Nanobody designs against the ribosome assembly RNA-binding protein YhbY

The target is YhbY from the FCB group: MKLIAKQRQFLKGLGHSLKPVIQVGKDGLSESVLSSISKALDDHELIKINVLETADLDRKIAPQLLASAVNAEVVQTLGRKILLFRRNKKKPKIQLPDTPELKDTREK

The starting nanobody, numbered sequentially: QVQLQESGGGLVQAGGSLRLSCAAAGRTDSIKLMGWFRQAPGKEREFVGTMIWITGETYYADSVKGRFIISRDNAKNTVYLQMNSLKPEDTAVYYCAALARVPDTSGIRYYWGQGTQVTVSS

Structure prediction before any mutation:
């Protein structure tokens, strides 16, 4: 799912106060770390993760690699913190601005 | 449930080239990333490069950028690593890796080949 600018700004606002729920350290992109990220995205849709200096991941590529590995969107990067979003199609958690439901309200 | 078969390793002089191949079988439609790692004796396994499977976009470690090229043959579910301008420090066992979604779960798993030795003599 590709976020439009208004949705991205909305998610940045929601994410501002989030604390990182997962630390990516020496284990890098291990199965256990990636599966934990994927589970957290299913549970919350919007999560913050921290890529520690001990992770052997280039800061410039880590956000897109992590997002692609878990099929998520990068909402924001700030230093070593990455805000990720993945919609839970079966049980949506976050109401995004300008969603298809908002655009379809004119039928009523 | 992805099986990977590597080939193409060997001995080469510094400045030379090698091309590694990795054929994927099984549930290849679950693959998200496919790429290469390497491990030199006494060192931890390190990232070399990867391809985002659905887009074909590639990413490389700084130590190999500009010298190594990842490509694929969509018809054969095969990824390649073209290694140019090889240096003695490129000597390692090279592993093909596929990162794939585990069906019916939130789980994500690496599938690994057995590794192929690349030795670069000075």
């Amino acid at each position: 799912m590709k976020l439009i600018a208004k949705q991205r700004q909305f998610l940045k606002g929601l994410g501002h106060s989030l604390k990182p729920v997962i630390q990516v350290g020496k284990d890098g992109l291990s199965e256990s770390v990636l599966s934990s990220i994927s589970k957290a995205l299913d549970d919350h849709e919007l999560i913050k993760i921290n890529v520690l200096e001990t992770a052997d991941l280039d800061r410039k590529i880590a956000p897109q690699l992590l997002a692609s590995a878990v099929n998520a969107e990068v909402v924001q990067t700030l230093g070593r913190k990455i805000l990720l979003f993945r919609r839970n199609k079966k049980k949506p958690k976050i109401q995004l601005p300008d969603t298809p439901e908002l655009k379809d309200t004119r039928e009523k | 449930q992805v099986q990977l078969q590597e080939s193409g390793g060997g001995l080469v002089q510094a400045g030379g080239s090698l091309r590694l191949s990795c054929a994927a079988a099984g549930r290849t439609d679950s693959i998200k990333l496919m790429g290469w790692f390497r491990q030199a004796p006494g060192k931890e396994r390190e990232f070399v490069g990867t391809m985002i499977w659905i887009t074909g976009e590639t990413y490389y470690a700084d130590s190999v950028k500009g010298r190594f090229i990842i490509s694929r043959d969509n018809a054969k579910n095969t990824v390649y690593l073209q290694m140019n301008s090889l240096k003695p420090e490129d000597t390692a066992v090279y592993y093909c890796a596929a990162l794939a979604r585990v069906p019916d779960t939130s789980g994500i798993r690496y599938y690994w080949g057995q590794g192929t030795q690349v030795t670069v003599s000075s």

None of these binders has been made or tested; all structures and binding effects are predictions.

The first design makes two CDR3 substitutions, S106G and R109E. S106 hydrogen-bonds to target S38 and D42 and rests against K39, while R109 lies against target E31. Checked in silico, the pair looks like a binding downgrade. No reliable pose emerges. Losing the serine hydroxyl or placing an acid beside E31 could each be responsible.

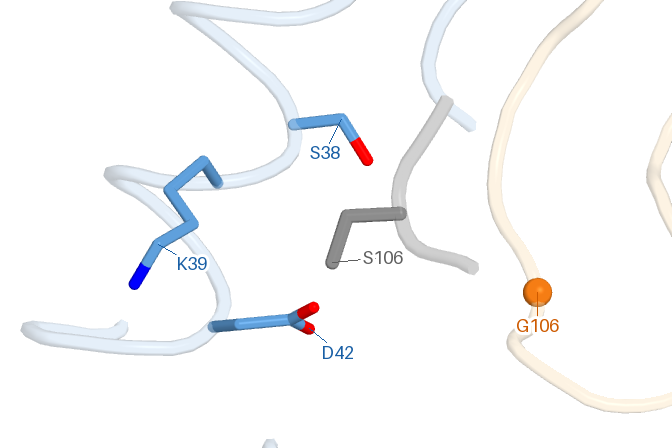
S106G overlaid on the earlier pose near target S38, K39 and D42, with the old side chain gray, the new orange and the target blue. Only one of the repeated predictions is pictured each time, with dashes for its possible hydrogen bonds; only those that persist from model to model count as bonds in the text.

Back on the starting nanobody, S106Q is combined with I108F. Also in CDR3, I108 packs against target L34 and V70 and makes a backbone hydrogen bond to S35. This variant is expected to fall short of the working design. Its placement is uncertain, though both larger side chains could crowd the target surface.

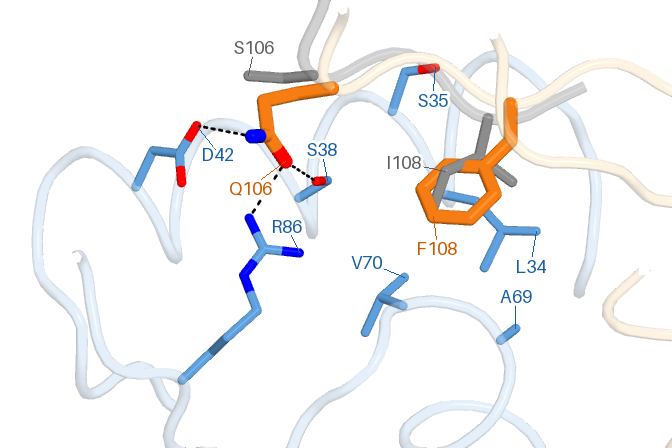
I108F and S106Q among target L34, S35, S38, D42 and V70.

L99I and Y110P also fall in CDR3. L99 touches target L34 and A69; Y110 hydrogen-bonds to the backbone of target L29 and, through its own backbone, to E31. Here the substitutions lower predicted binding and leave the pose unresolved. Proline lacks a backbone NH and may disrupt the E31 bond, but its effect cannot be separated from L99I.

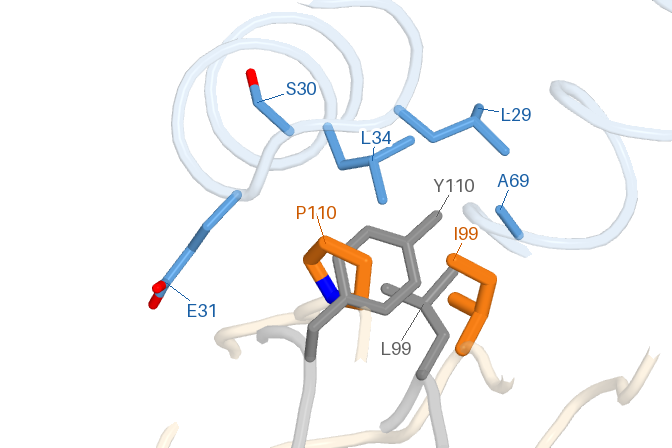
L99I and Y110P near target L29, E31, L34 and A69.

I52M changes a CDR2 residue that sits against target Q64 and S68. Under this variant, interaction with the target is predicted to be disfavoured. The model cannot place it confidently, so the cause is unclear.

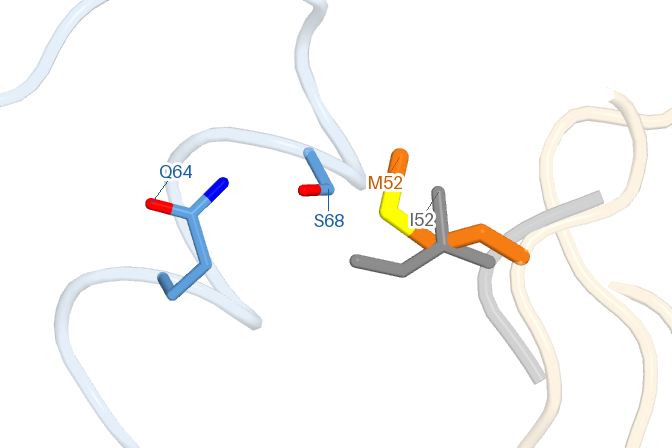
I52M overlaid on the earlier pose beside target Q64 and S68.

R109E is next tried alone, replacing the arginine beside target E31. Grafting it onto the working design loosens its predicted grip. There is no dependable pose, but repulsion between the two glutamates is a plausible cause.

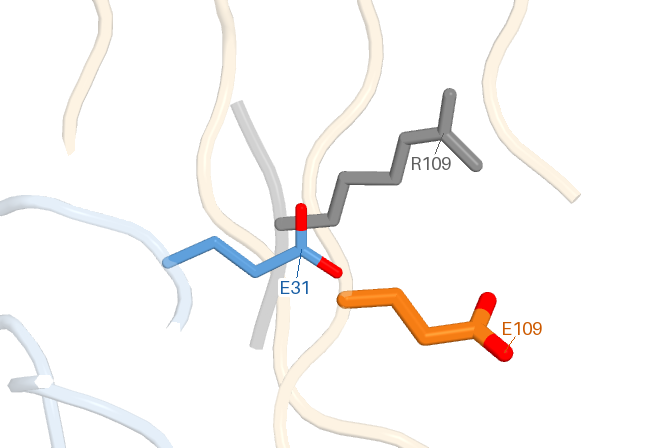
R109E next to target E31.

R109Y and Y110K replace both CDR3 residues that lie against target E31. The computed outcome for target engagement is a loss. With no settled pose, neither substitution can be singled out; simply moving the positive charge one position along does not appear sufficient.

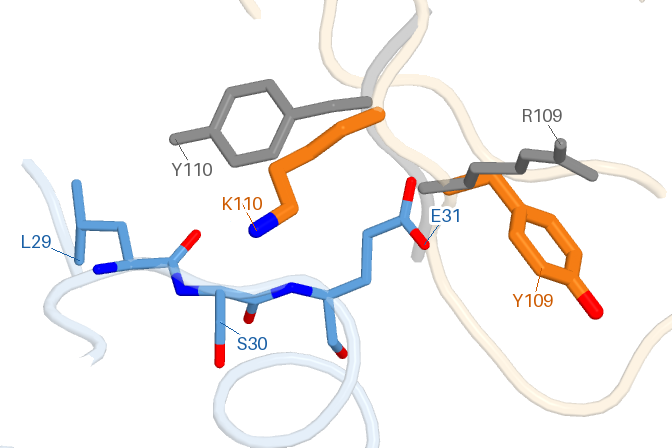
Y110K and R109Y overlaid on the earlier pose near target L29, S30 and E31.

G107I adds a side chain to a CDR3 glycine that only grazes target S35. In silico, it looks like an upgrade. Isoleucine makes hardly any contact either, so the interface does not explain the gain; it may restrict a flexible loop. G107I enters the working design.

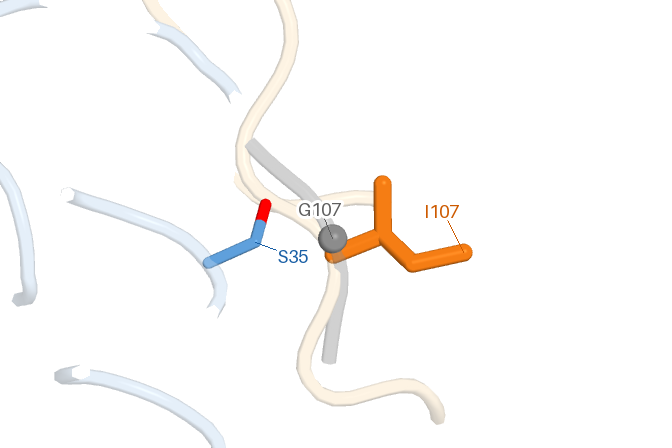
G107I beside target S35.

V102L alters a CDR3 residue with no consistent target contact. The variant is expected to bind less well than the working design. Leucine also stays clear of the target, so any effect is probably indirect, perhaps through loop shape.

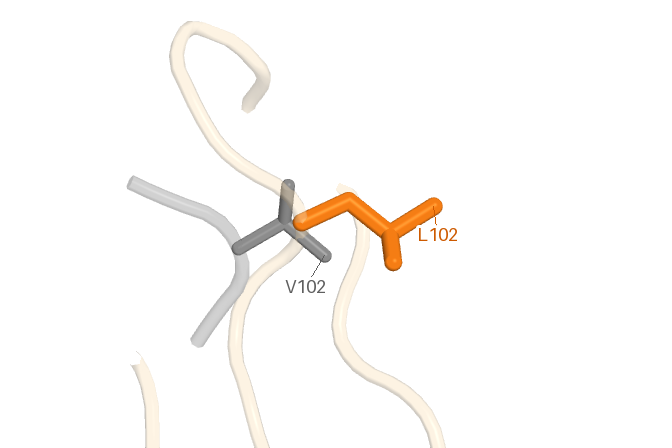
V102L, with no target residue close enough to draw.

S106L replaces the serine that meets target S38, K39 and D42. Here the substitution sharply lowers predicted binding, and no reliable pose is found. Leucine is bulkier and cannot hydrogen-bond through its side chain. Together with the glycine and glutamine designs, this suggests that the site prefers a small hydroxyl.

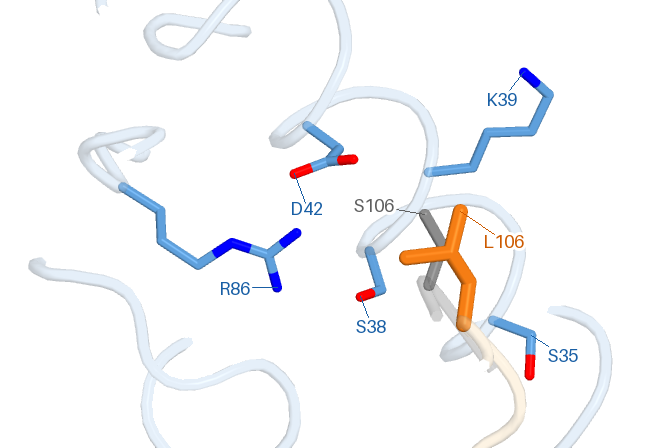
S106L facing target S35, S38, K39, D42 and R86.

K32N shortens a CDR1 lysine that leans on target N71. With it, the modelled interaction is strongly favoured. N32 packs against target A69 and hydrogen-bonds to its backbone. A short amide seems well suited to reaching the main chain at the end of this helix. K32N joins G107I in the working design.

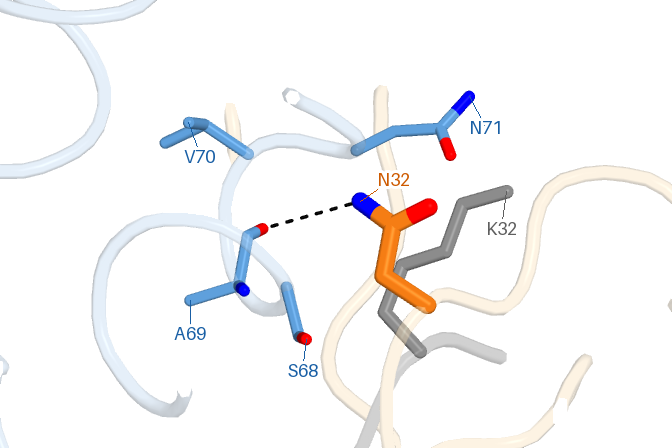
K32N near target S68, A69, V70 and N71.

L33Y enlarges the adjacent CDR1 residue, which rests on target L65 and A69. Adding it weakens the predicted hold on the target. Y33 keeps those contacts, touches S68 and hydrogen-bonds to the L65 backbone. Binder N32 also gains a hydrogen bond to target N71, and binder Y59 reaches L65. These extra contacts do not explain the result, though the ring may fit awkwardly against the helix.

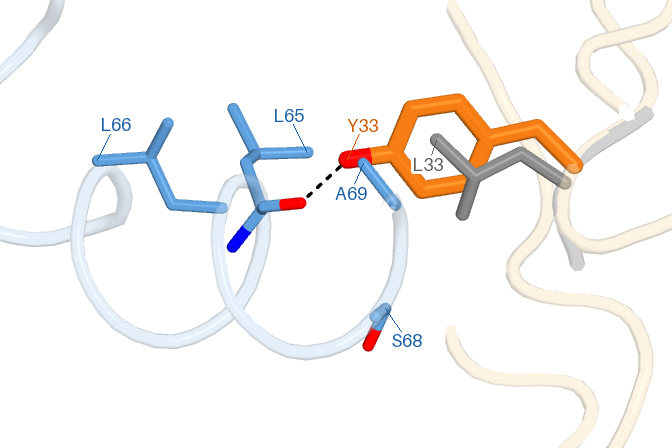
L33Y against target L65, L66, S68 and A69.

L99F puts a ring in place of the CDR3 leucine that touches target L34 and A69. The predicted outcome is a large loss. The pose becomes uncertain, possibly because this hydrophobic patch is sensitive to side-chain shape, which would also fit the earlier design containing L99I.

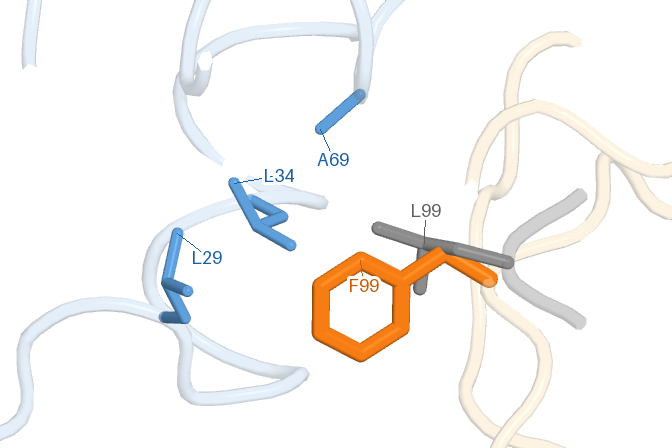
L99F near target L29, L34 and A69.

The next design pairs M34I with Y110R. Binder M34, in CDR1, has no lasting target contact, while Y110 hydrogen-bonds to target L29 and E31. Checked computationally, the pair looks like an upgrade. I34 remains away from the target, R110 keeps the tyrosine's contacts, and binder L99 loses touch with target A69. Positive charge near E31 may help, as may altered packing within the nanobody, but neither substitution is isolated. Both are carried forward.

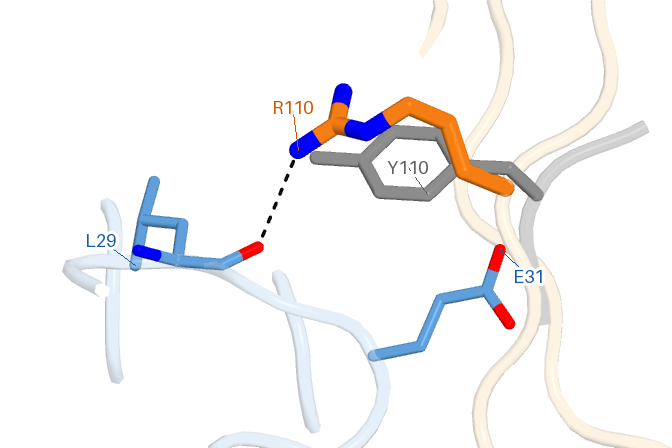
Y110R beside target L29 and E31.

I52M returns on this updated background, where I52 touches only target S68. The variant is expected to roughly equal the working design. Methionine reaches target Q64 and L65 as well, but its flexibility may offset the added packing. Its different result earlier suggests a dependence on the surrounding sequence. The working design keeps I52.

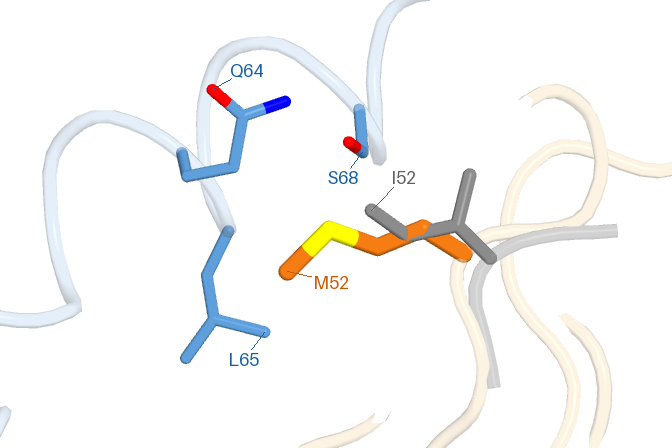
I52M along target Q64, L65 and S68.

N32R is combined with I108V. N32 hydrogen-bonds to the target A69 backbone, and I108 now packs against target L34, S38 and V70. Here the pair greatly lowers predicted binding. R32 touches A69 and N71 but lacks the hydrogen bond. V108 keeps L34 and the backbone bond to S35 while losing S38 and V70, and binder L33 loses contact with target S68. Either the missing bond or the reduced packing could account for the drop.

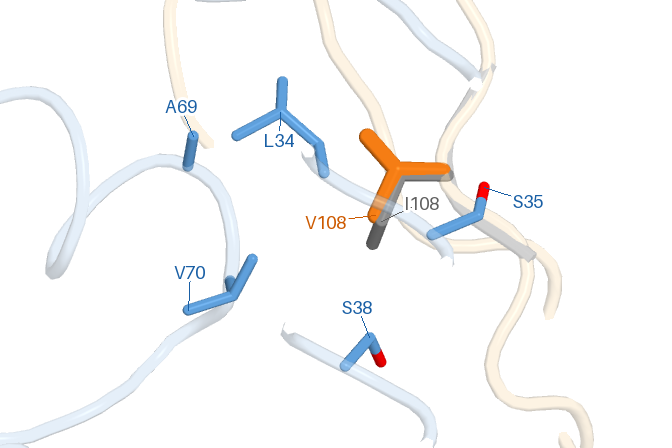
I108V among target L34, S35, S38, A69 and V70.

R110Q neutralizes the CDR3 arginine that hydrogen-bonds to target L29 and E31. Under this variant, interaction is predicted to be disfavoured. Q110 makes the same contacts. Elsewhere, binder F47 and L99 pick up target I61 and A69 respectively, and binder E44 approaches the like-charged target D56. That repulsion, or weaker attraction to E31, may underlie the loss.

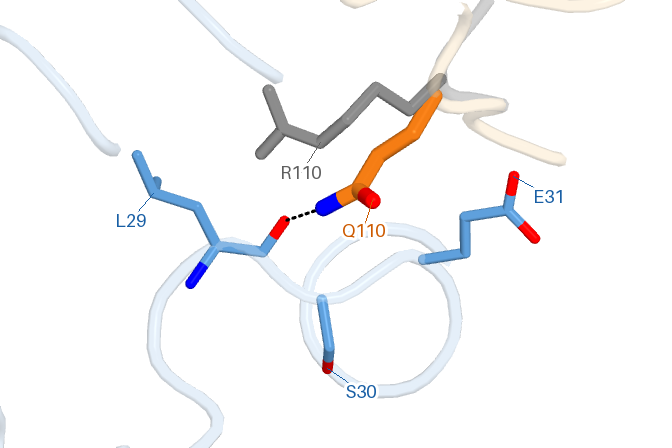
R110Q near target L29, S30 and E31.

I107T makes polar the CDR3 residue that just brushes target S35. Introducing it leaves the predicted grip about the same. Threonine has equally little contact, and since both residues branch at the beta carbon, shape may matter more here than hydrophobicity. I107 stays in the working design.

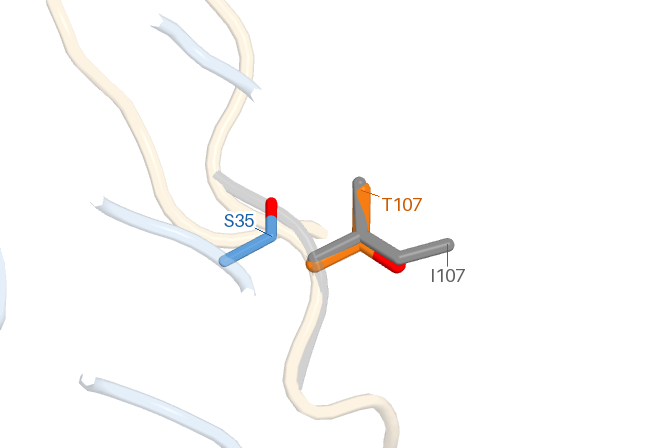
I107T beside target S35.

I107P places proline at the same position, on the edge of target S35. The computed outcome is a large loss. P107 still scarcely meets S35, but neighbouring S106 loses its backbone hydrogen bond and packing with target S38. Binder R101 gains a hydrogen bond to S38, and binder L33 loses target S68. Proline probably forces the loop into a less suitable shape.

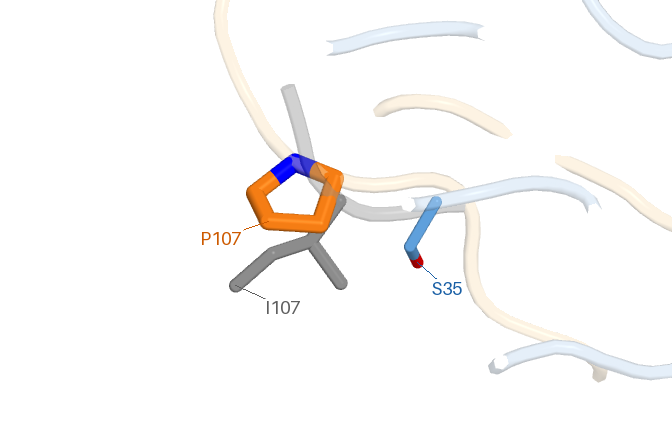
I107P beside target S35.

The best design overall carries K32N, M34I, G107I and Y110R, and is predicted to bind far better than the start, with a confidently modelled interface: QVQLQESGGGLVQAGGSLRLSCAAAGRTDSINLIGWFRQAPGKEREFVGTMIWITGETYYADSVKGRFIISRDNAKNTVYLQMNSLKPEDTAVYYCAALARVPDTSIIRRYWGQGTQVTVSS

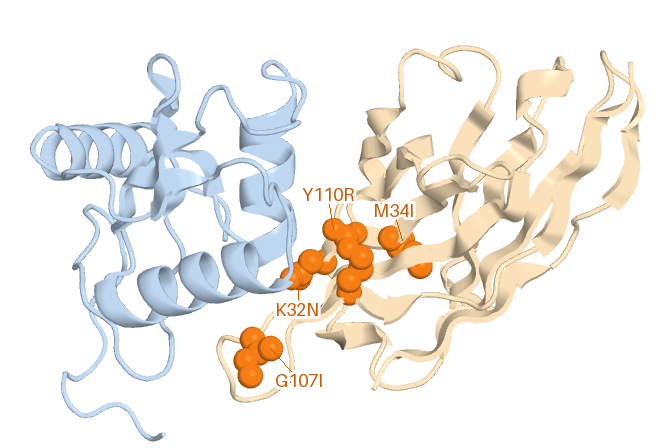
The final complex, with the target pale blue, the binder pale orange and the changed side chains as orange spheres.

For this target, the predictions favour aliphatic side chains against its helices, flanked by well-placed hydrogen bonds. Binder L99 and I108 cover target L34, with I108 extending to S38 and V70. Binder L33, I52 and Y59 line the helix from target I61 to A69. Position 32 does best with asparagine, which bonds to the target A69 backbone, and position 106 with serine, which bonds to S38 and D42. Arginine at 110 suits the region around target L29 and E31, and binder R101 forms a salt bridge with target D42, although it also lies near the like-charged R86. Position 107 accepts a beta-branched residue, isoleucine or threonine.

The predictions argue against tyrosine at 33, phenylalanine at 99, leucine at 102 or 106, proline at 107, glutamate at 109 and glutamine at 110. Extra contacts alone are a poor guide, since the larger residues tried at 33 and 52 touch more of the target without improving predicted binding.